Q: What is the target, and where does the binder sit?

A: It is the phage PBSX transcriptional regulator from Bacillus. The binder, a nanobody, starts on a largely helical patch where acidic side chains border exposed hydrophobic ones. All structures and binding effects here are predictions, with no binder made or tested.

Q: These are the sequences, numbered sequentially along each chain rather than by an antibody scheme.

Target: MIGGRLKSLRGKKTQEEVANHIGVSRARYSHYENGRSEPDYETLQKLADYFNVSTDYLLTGKEPSDEDLFADPDLQIAYRDMQDFSPESKQQAIEFINYLKEKEKNRRPKHK

Starting binder: EVQLVESGGGLVQAGGSLRLSCVASGIILENRLMAWYRQPPGNERDWVATIKGDETKYADSVKGRFTVSRDNAKNTLYLQMNSLEPEDTATYYCWDIRLNIWGQGTLVTVSS

Here is the predicted structure of the unmutated complex.
Amino acid sequence: MIGGRLKSLRGKKTQEEVANHIGVSRARYSHYENGRSEPDYETLQKLADYFNVSTDYLLTGKEPSDEDLFADPDLQIAYRDMQDFSPESKQQAIEFINYLKEKEKNRRPKHK
Amino acid sequence: EVQLVESGGGLVQAGGSLRLSCVASGIILENRLMAWYRQPPGNERDWVATIKGDETKYADSVKGRFTVSRDNAKNTLYLQMNSLEPEDTATYYCWDIRLNIWGQGTLVTVSS
């Protein structure tokens, strides 16, 4: 859920520091982290901008982690290219990746 | 407002060494996922190295010759290049992967 990703992204920062930046109370921000409430879209964008991630990552966790990007320079380039996409193109790219994942399950290179 | 500025490039003979610098402004580099890429004349940008915290990873072509380091007090990323070869000739860029911000590059020319 979004709360766990927010907590991970916050890291060593305090909840009050994040809340002050995005213009909500610390208590309201704490509710986002513990799942008691969900940010509206405007607040979600402020959080995404503050943490330097996409709103899609906050909602779904589909963006690669820092560890993934560190391990794979091809993923670094793919991540960059997707950041310049329109929302529609980004969604199409995700759908195509999901399509390829299904094709890879049917590909016959090896068993378990 | 966020800027990365590379410097330290120049003409060097094969077997020589150079140290490139990437000074950041508008962000704090500590703990950020950063990379060095290079663009040989007439070619695409190639991955050189990635740094995450204290961990580093290098392209096979430069491993053992190049070292990435970070000086948090100077907010600067370094690339130490030793045993340079003519094929190392390229414009070198530092990159903040999450922000998708590149420096303007610094040219390294290695003569035989």

What holds them together?

A: The binder's L33, T50, K52, E55 and K57 surround target F70. Binder Y37 and T50 hydrogen-bond to target Q76, while R98 in CDR3 forms salt bridges with target E63 and D66. Each variant is built on and compared with the best design so far, called the template.

Q: What does L33F in CDR1 do?

A: It comes out ahead in the prediction and becomes the template. Phenylalanine touches the same target residues as leucine, D66, L69 and F70, and its larger ring probably fills this partly hydrophobic spot better. Elsewhere a few contacts shift: binder Y37 trades target I77 for R80, and binder E55 no longer sits near the like charge of target E67.

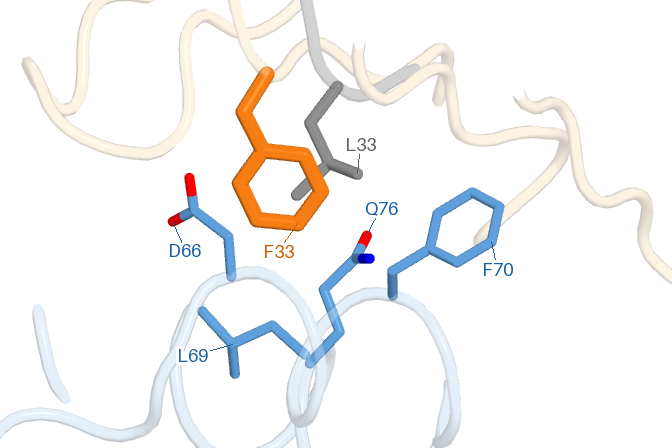
L33F beside target D66, L69, F70 and Q76, with the old side chain gray, the new one orange and the target's residues blue. Throughout, dashed lines are the polar contacts of just the one model drawn; the description keeps to bonds found in a majority of the models.

Q: How about R98K in CDR3?

A: Predicted affinity is far lower, so the template stays. Besides its two salt bridges, the arginine hydrogen-bonds to the backbone of target P64. With lysine, the binder has no reliable placement. The charge is preserved, so arginine's broader hydrogen-bonding group may be what matters in this template.

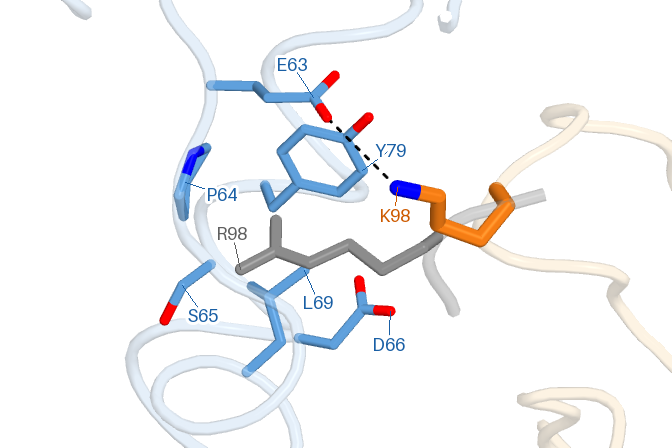
R98K with target E63, P64, D66 and Y79.

Q: And its neighbor, with I97M?

A: This is predicted to diminish binding sharply and is dropped. The isoleucine rests against target Y79, whereas the methionine variant yields no trustworthy complex. A longer, more flexible side chain may brace the loop less well.

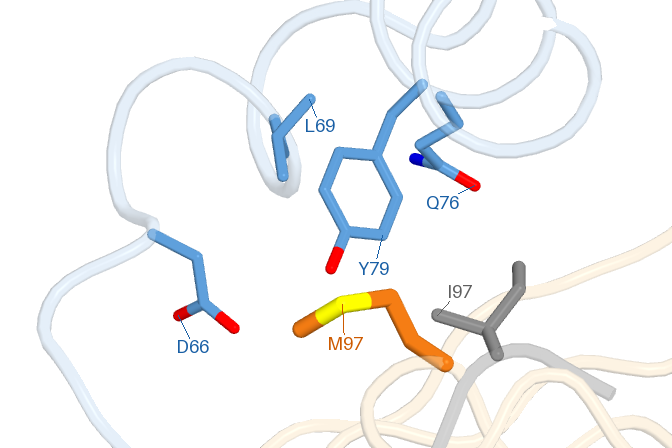
I97M near target D66, L69, Q76 and Y79.

Q: What happens with F33W, K57N, R98T and N100D together?

A: The variant falls far behind in the prediction and is discarded, with no clear binding arrangement. Threonine cannot make the salt bridges of binder R98, and tryptophan may crowd target L69 and F70. Also replaced are binder K57, on target F70 and A71, and binder N100, on target Q83, so no one mutation can be blamed.

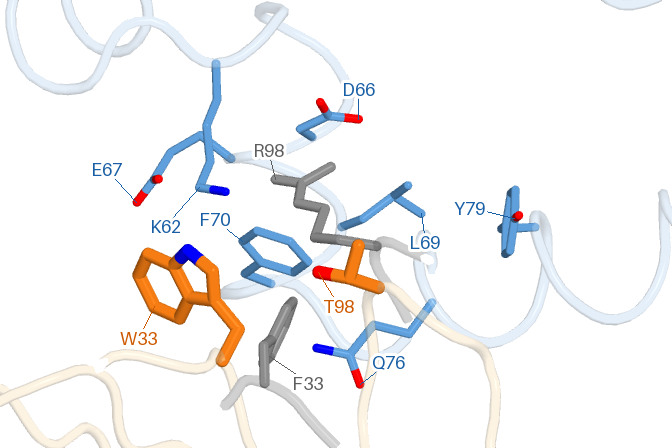
R98T and F33W among target D66, L69, F70 and Y79.

Q: What about F33I, E55M, T56I and N100R?

A: Predicted affinity is much lower, and none is kept. In the template, binder F33 and E55 lie against target F70, binder T56 grazes it, and binder N100 meets target Q83. Losing the aromatic ring could hurt, but the variant's position is too uncertain to show a cause.

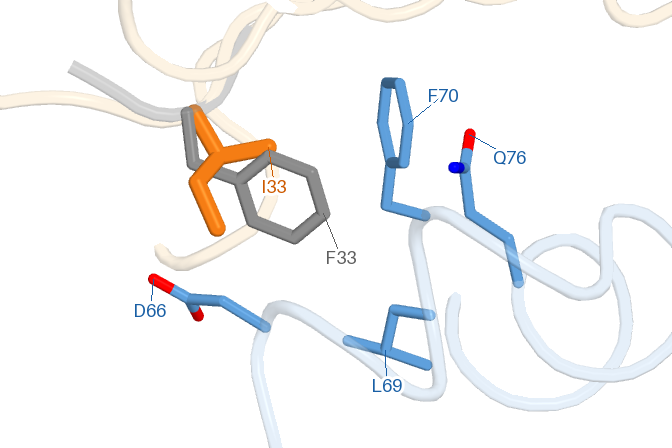
F33I laid onto the template's pose, with target D66, L69, F70 and Q76.

Q: And F33Y, K52T, K57R and R98K?

A: These are predicted to diminish binding greatly, leaving the template unchanged. The first three alter side chains around target F70, and no dependable complex emerges. R98K is already harmful alone in this template, so it plausibly contributes.

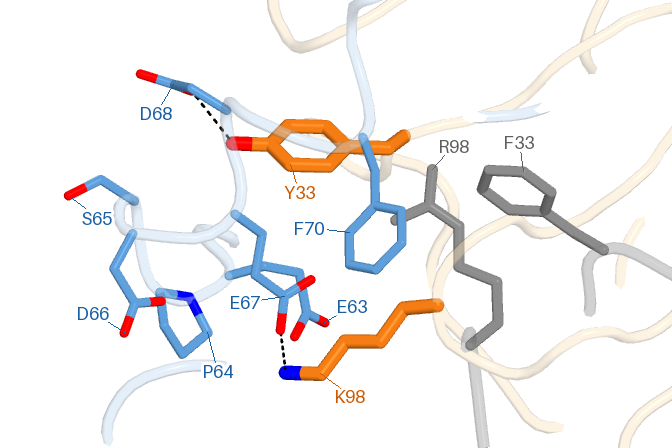
R98K and F33Y with target E63, D66, E67 and F70.

Q: What does L99I in CDR3 do?

A: It comes out behind in the prediction and is not adopted. Leucine has no steady contact with the target, while isoleucine touches target N52, and binder Y37 regains target I77. These added contacts do not explain the decline.

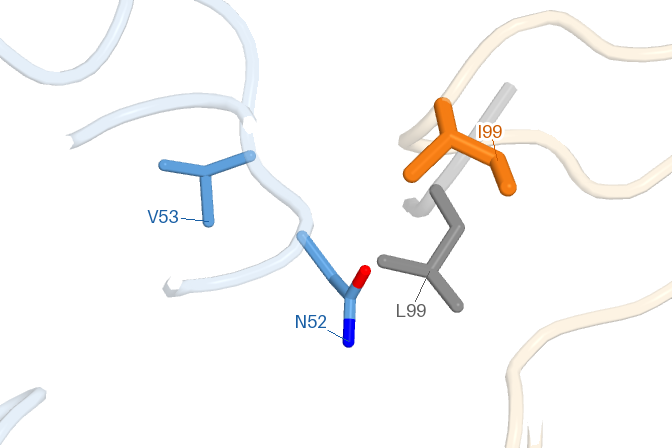
L99I beside target N52 and V53.

Q: How does the combination R32K, E55R, R98K and L99I fare?

A: Predicted affinity is far higher, and all four enter the template. In CDR1, where R32 has no steady partner, K32 forms a salt bridge with target D49 and touches N52. In CDR2, R55 keeps the contact with target F70, and its reversed charge lets it pair with target E67.

Binder K98 retains the salt bridges to target E63 and D66, lies along V53 and S54, and hydrogen-bonds through its backbone to target T55. Binder I99 nestles against target Q45, A48 and T55, with a backbone hydrogen bond to Q45. Binder V2 and I27 also gain contacts in this region, widening the interface. Since R98K and L99I each lose alone, the gain seems to depend on their context, perhaps through an adjusted pose.

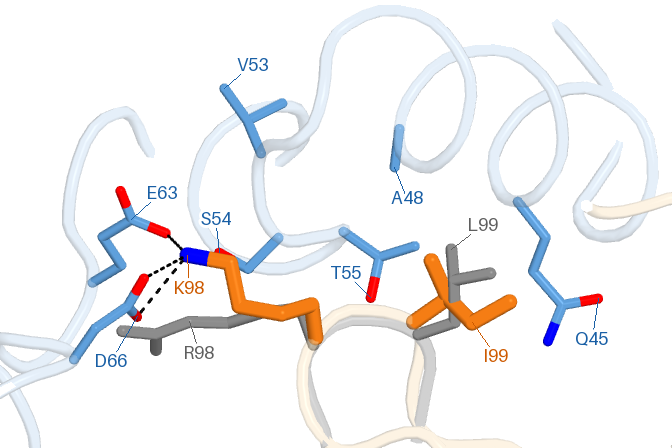
R98K and L99I, the old binder laid onto the new pose, with target Q45, A48, T55, E63 and D66.

Q: What about G26L with I101L?

A: The pair is predicted to boost binding and is carried forward. In CDR1, glycine only brushes target K46, whereas leucine offers a nonpolar side chain that packs against it. Binder position 101 in CDR3 just skims target Q45 either way. That suggests G26L contributes more, though no variant separates the two.

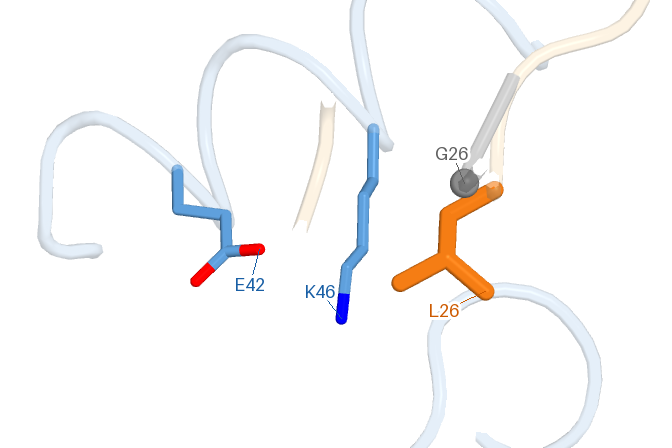
G26L near target E42 and K46.

Q: What does T50V in CDR2 do?

A: It lands far behind in the prediction, so threonine stays. Valine is similar in size and contacts target F70 and P73, but lacks the hydroxyl that hydrogen-bonds to target Q76. Binder Y37 loses its bond to Q76 too. Depriving that glutamine of both partners probably outweighs the few contacts gained elsewhere.

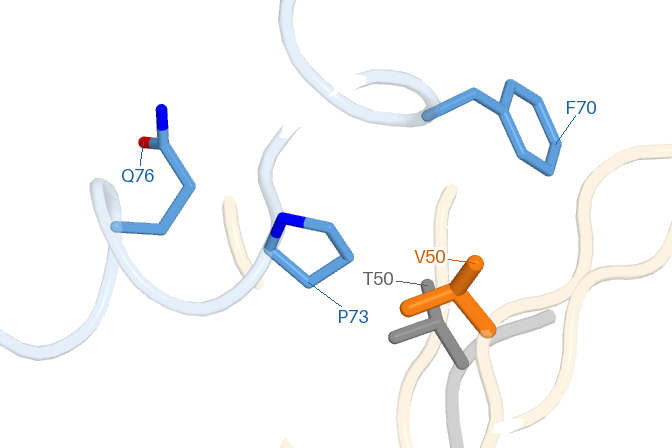
T50V with target F70, P73 and Q76.

Q: And K32R, R55Y, K57R and I97V?

A: Predicted affinity is much lower, and the set is dropped. Tyrosine cannot keep the salt bridge from binder R55 to target E67. The other mutations change side chains facing target D49, F70 and Y79, but without a credible placement the cause stays open.

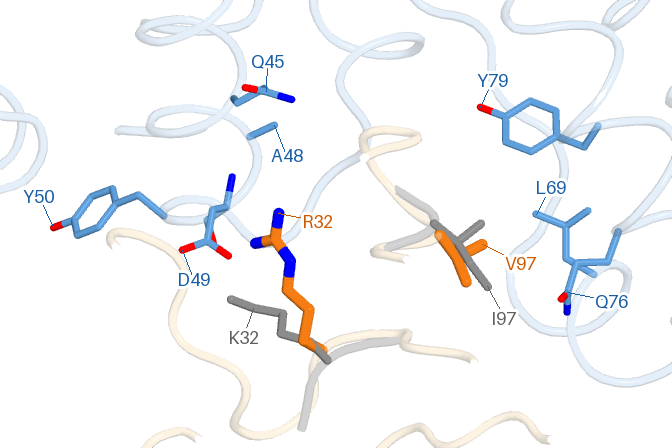
I97V and K32R laid onto the template's pose, with target D49, Q76 and Y79.

Q: What about I97V alone?

A: It comes out about level in the prediction, and the template keeps isoleucine. Valine, one carbon smaller, gives up target Q76 but still meets Y79, which apparently suffices. The preceding variant's loss therefore likely involves its other mutations.

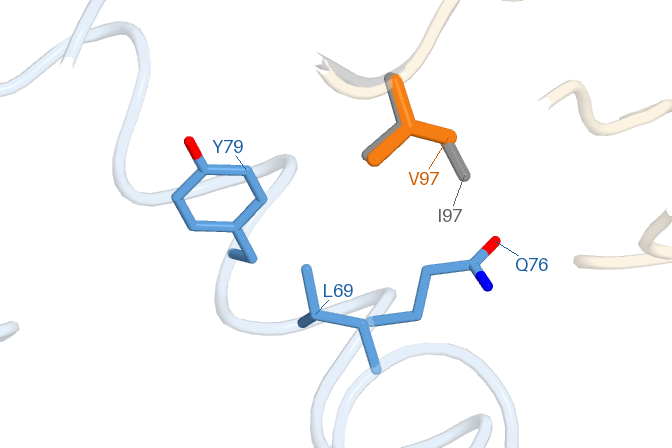
I97V beside target L69, Q76 and Y79.

Q: How do W95Y and I99N in CDR3 fare?

A: Together they are predicted to diminish binding severely, and neither is kept. The tryptophan covers target Q76 and R80, and the isoleucine sits against target Q45, A48 and T55. A smaller ring and a polar amide may weaken both patches, although the variant gives no reliable structure to check.

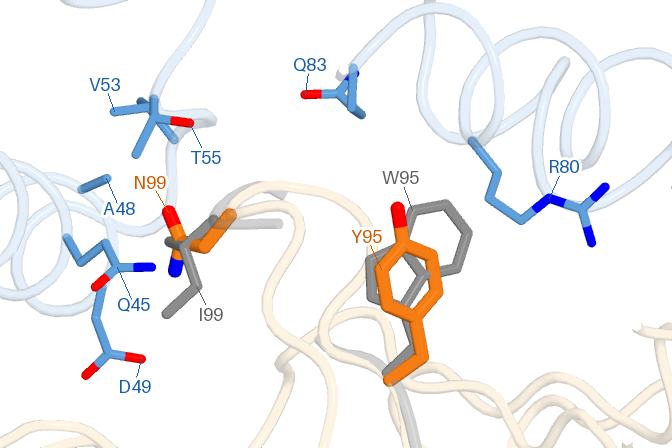
I99N and W95Y laid onto the template's pose, with target Q45, A48, T55 and R80.

Q: What does K32N in CDR1 do?

A: Predicted affinity is far lower, so lysine stays. It makes a salt bridge with target D49, hydrogen-bonds to that residue's backbone and touches target N52. The shorter, neutral asparagine manages just a hydrogen bond to D49, suggesting that charge and reach matter here.

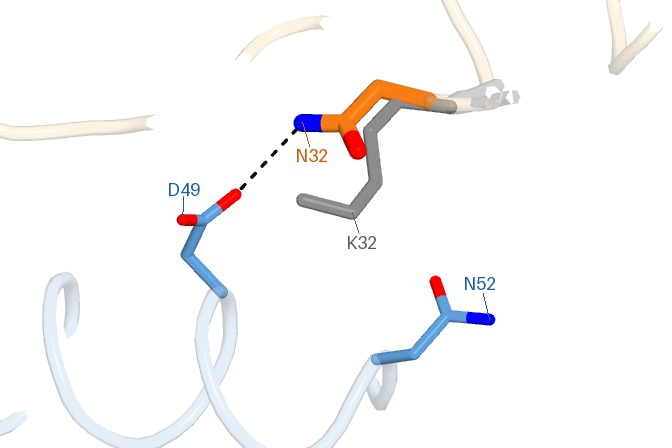
K32N with target D49 and N52.

Q: And I97P?

A: This comes out far behind in the prediction and is set aside. Where isoleucine contacts target Q76 and Y79, proline hardly reaches Y79. Binder K32 and F33 also lose contacts, so proline's constrained backbone may disturb the fit beyond its own position.

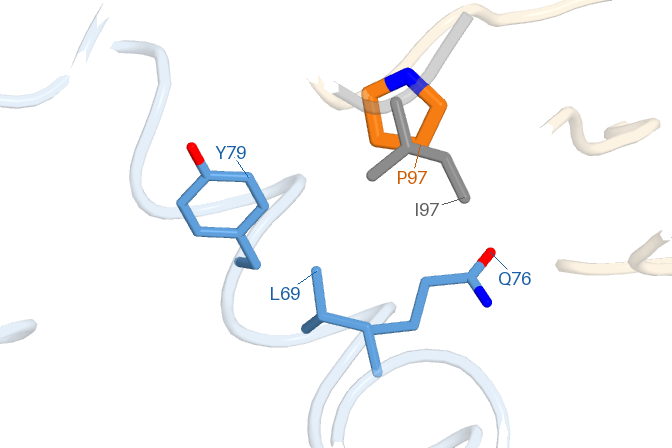
I97P near target L69, Q76 and Y79.

Q: What about W95R?

A: It is predicted to diminish binding greatly, and tryptophan remains. Arginine lies against target I77 instead of Q76 and R80, and binder Y37 and K32 lose contacts as well. A flexible cation is probably a poor substitute for a broad ring, especially near the positive target R80.

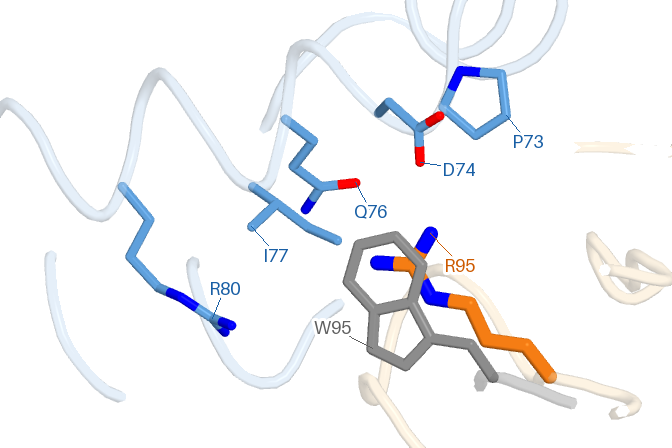
W95R among target P73, Q76, I77 and R80.

Q: Which design is best overall?

A: The one carrying G26L, R32K, L33F, E55R, R98K, L99I and I101L. Its predicted affinity is far higher than the starting binder's, and its interface is modelled with confidence.

Final binder: EVQLVESGGGLVQAGGSLRLSCVASLIILENKFMAWYRQPPGNERDWVATIKGDRTKYADSVKGRFTVSRDNAKNTLYLQMNSLEPEDTATYYCWDIKINLWGQGTLVTVSS

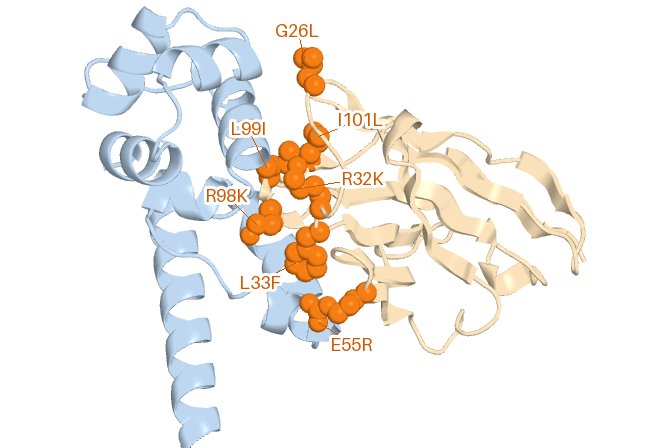
The whole final complex, target pale blue and binder pale orange, with side chains that differ from the start as orange spheres.

Q: So what does this target want from a binder?

A: The predictions favor positive side chains facing its acidic ones: binder K32 at target D49, binder R55 at target E67, and binder K98 at target E63 and D66. Lysine at 98 and isoleucine at 99 are favored only in the combination that includes K32 and R55.

They also favor well-fitted nonpolar groups: binder F33 against target L69 and F70, binder W95 against target Q76 and R80, isoleucine or valine at binder 97 against target Y79, binder I99 by target A48, and probably binder L26 on target K46. Target Q76 appears to need hydrogen bonds from binder T50 and Y37.

The predictions argue against removing the binder's hydroxyl at 50 or its charge at 32, placing methionine or proline at 97, and putting arginine at 95.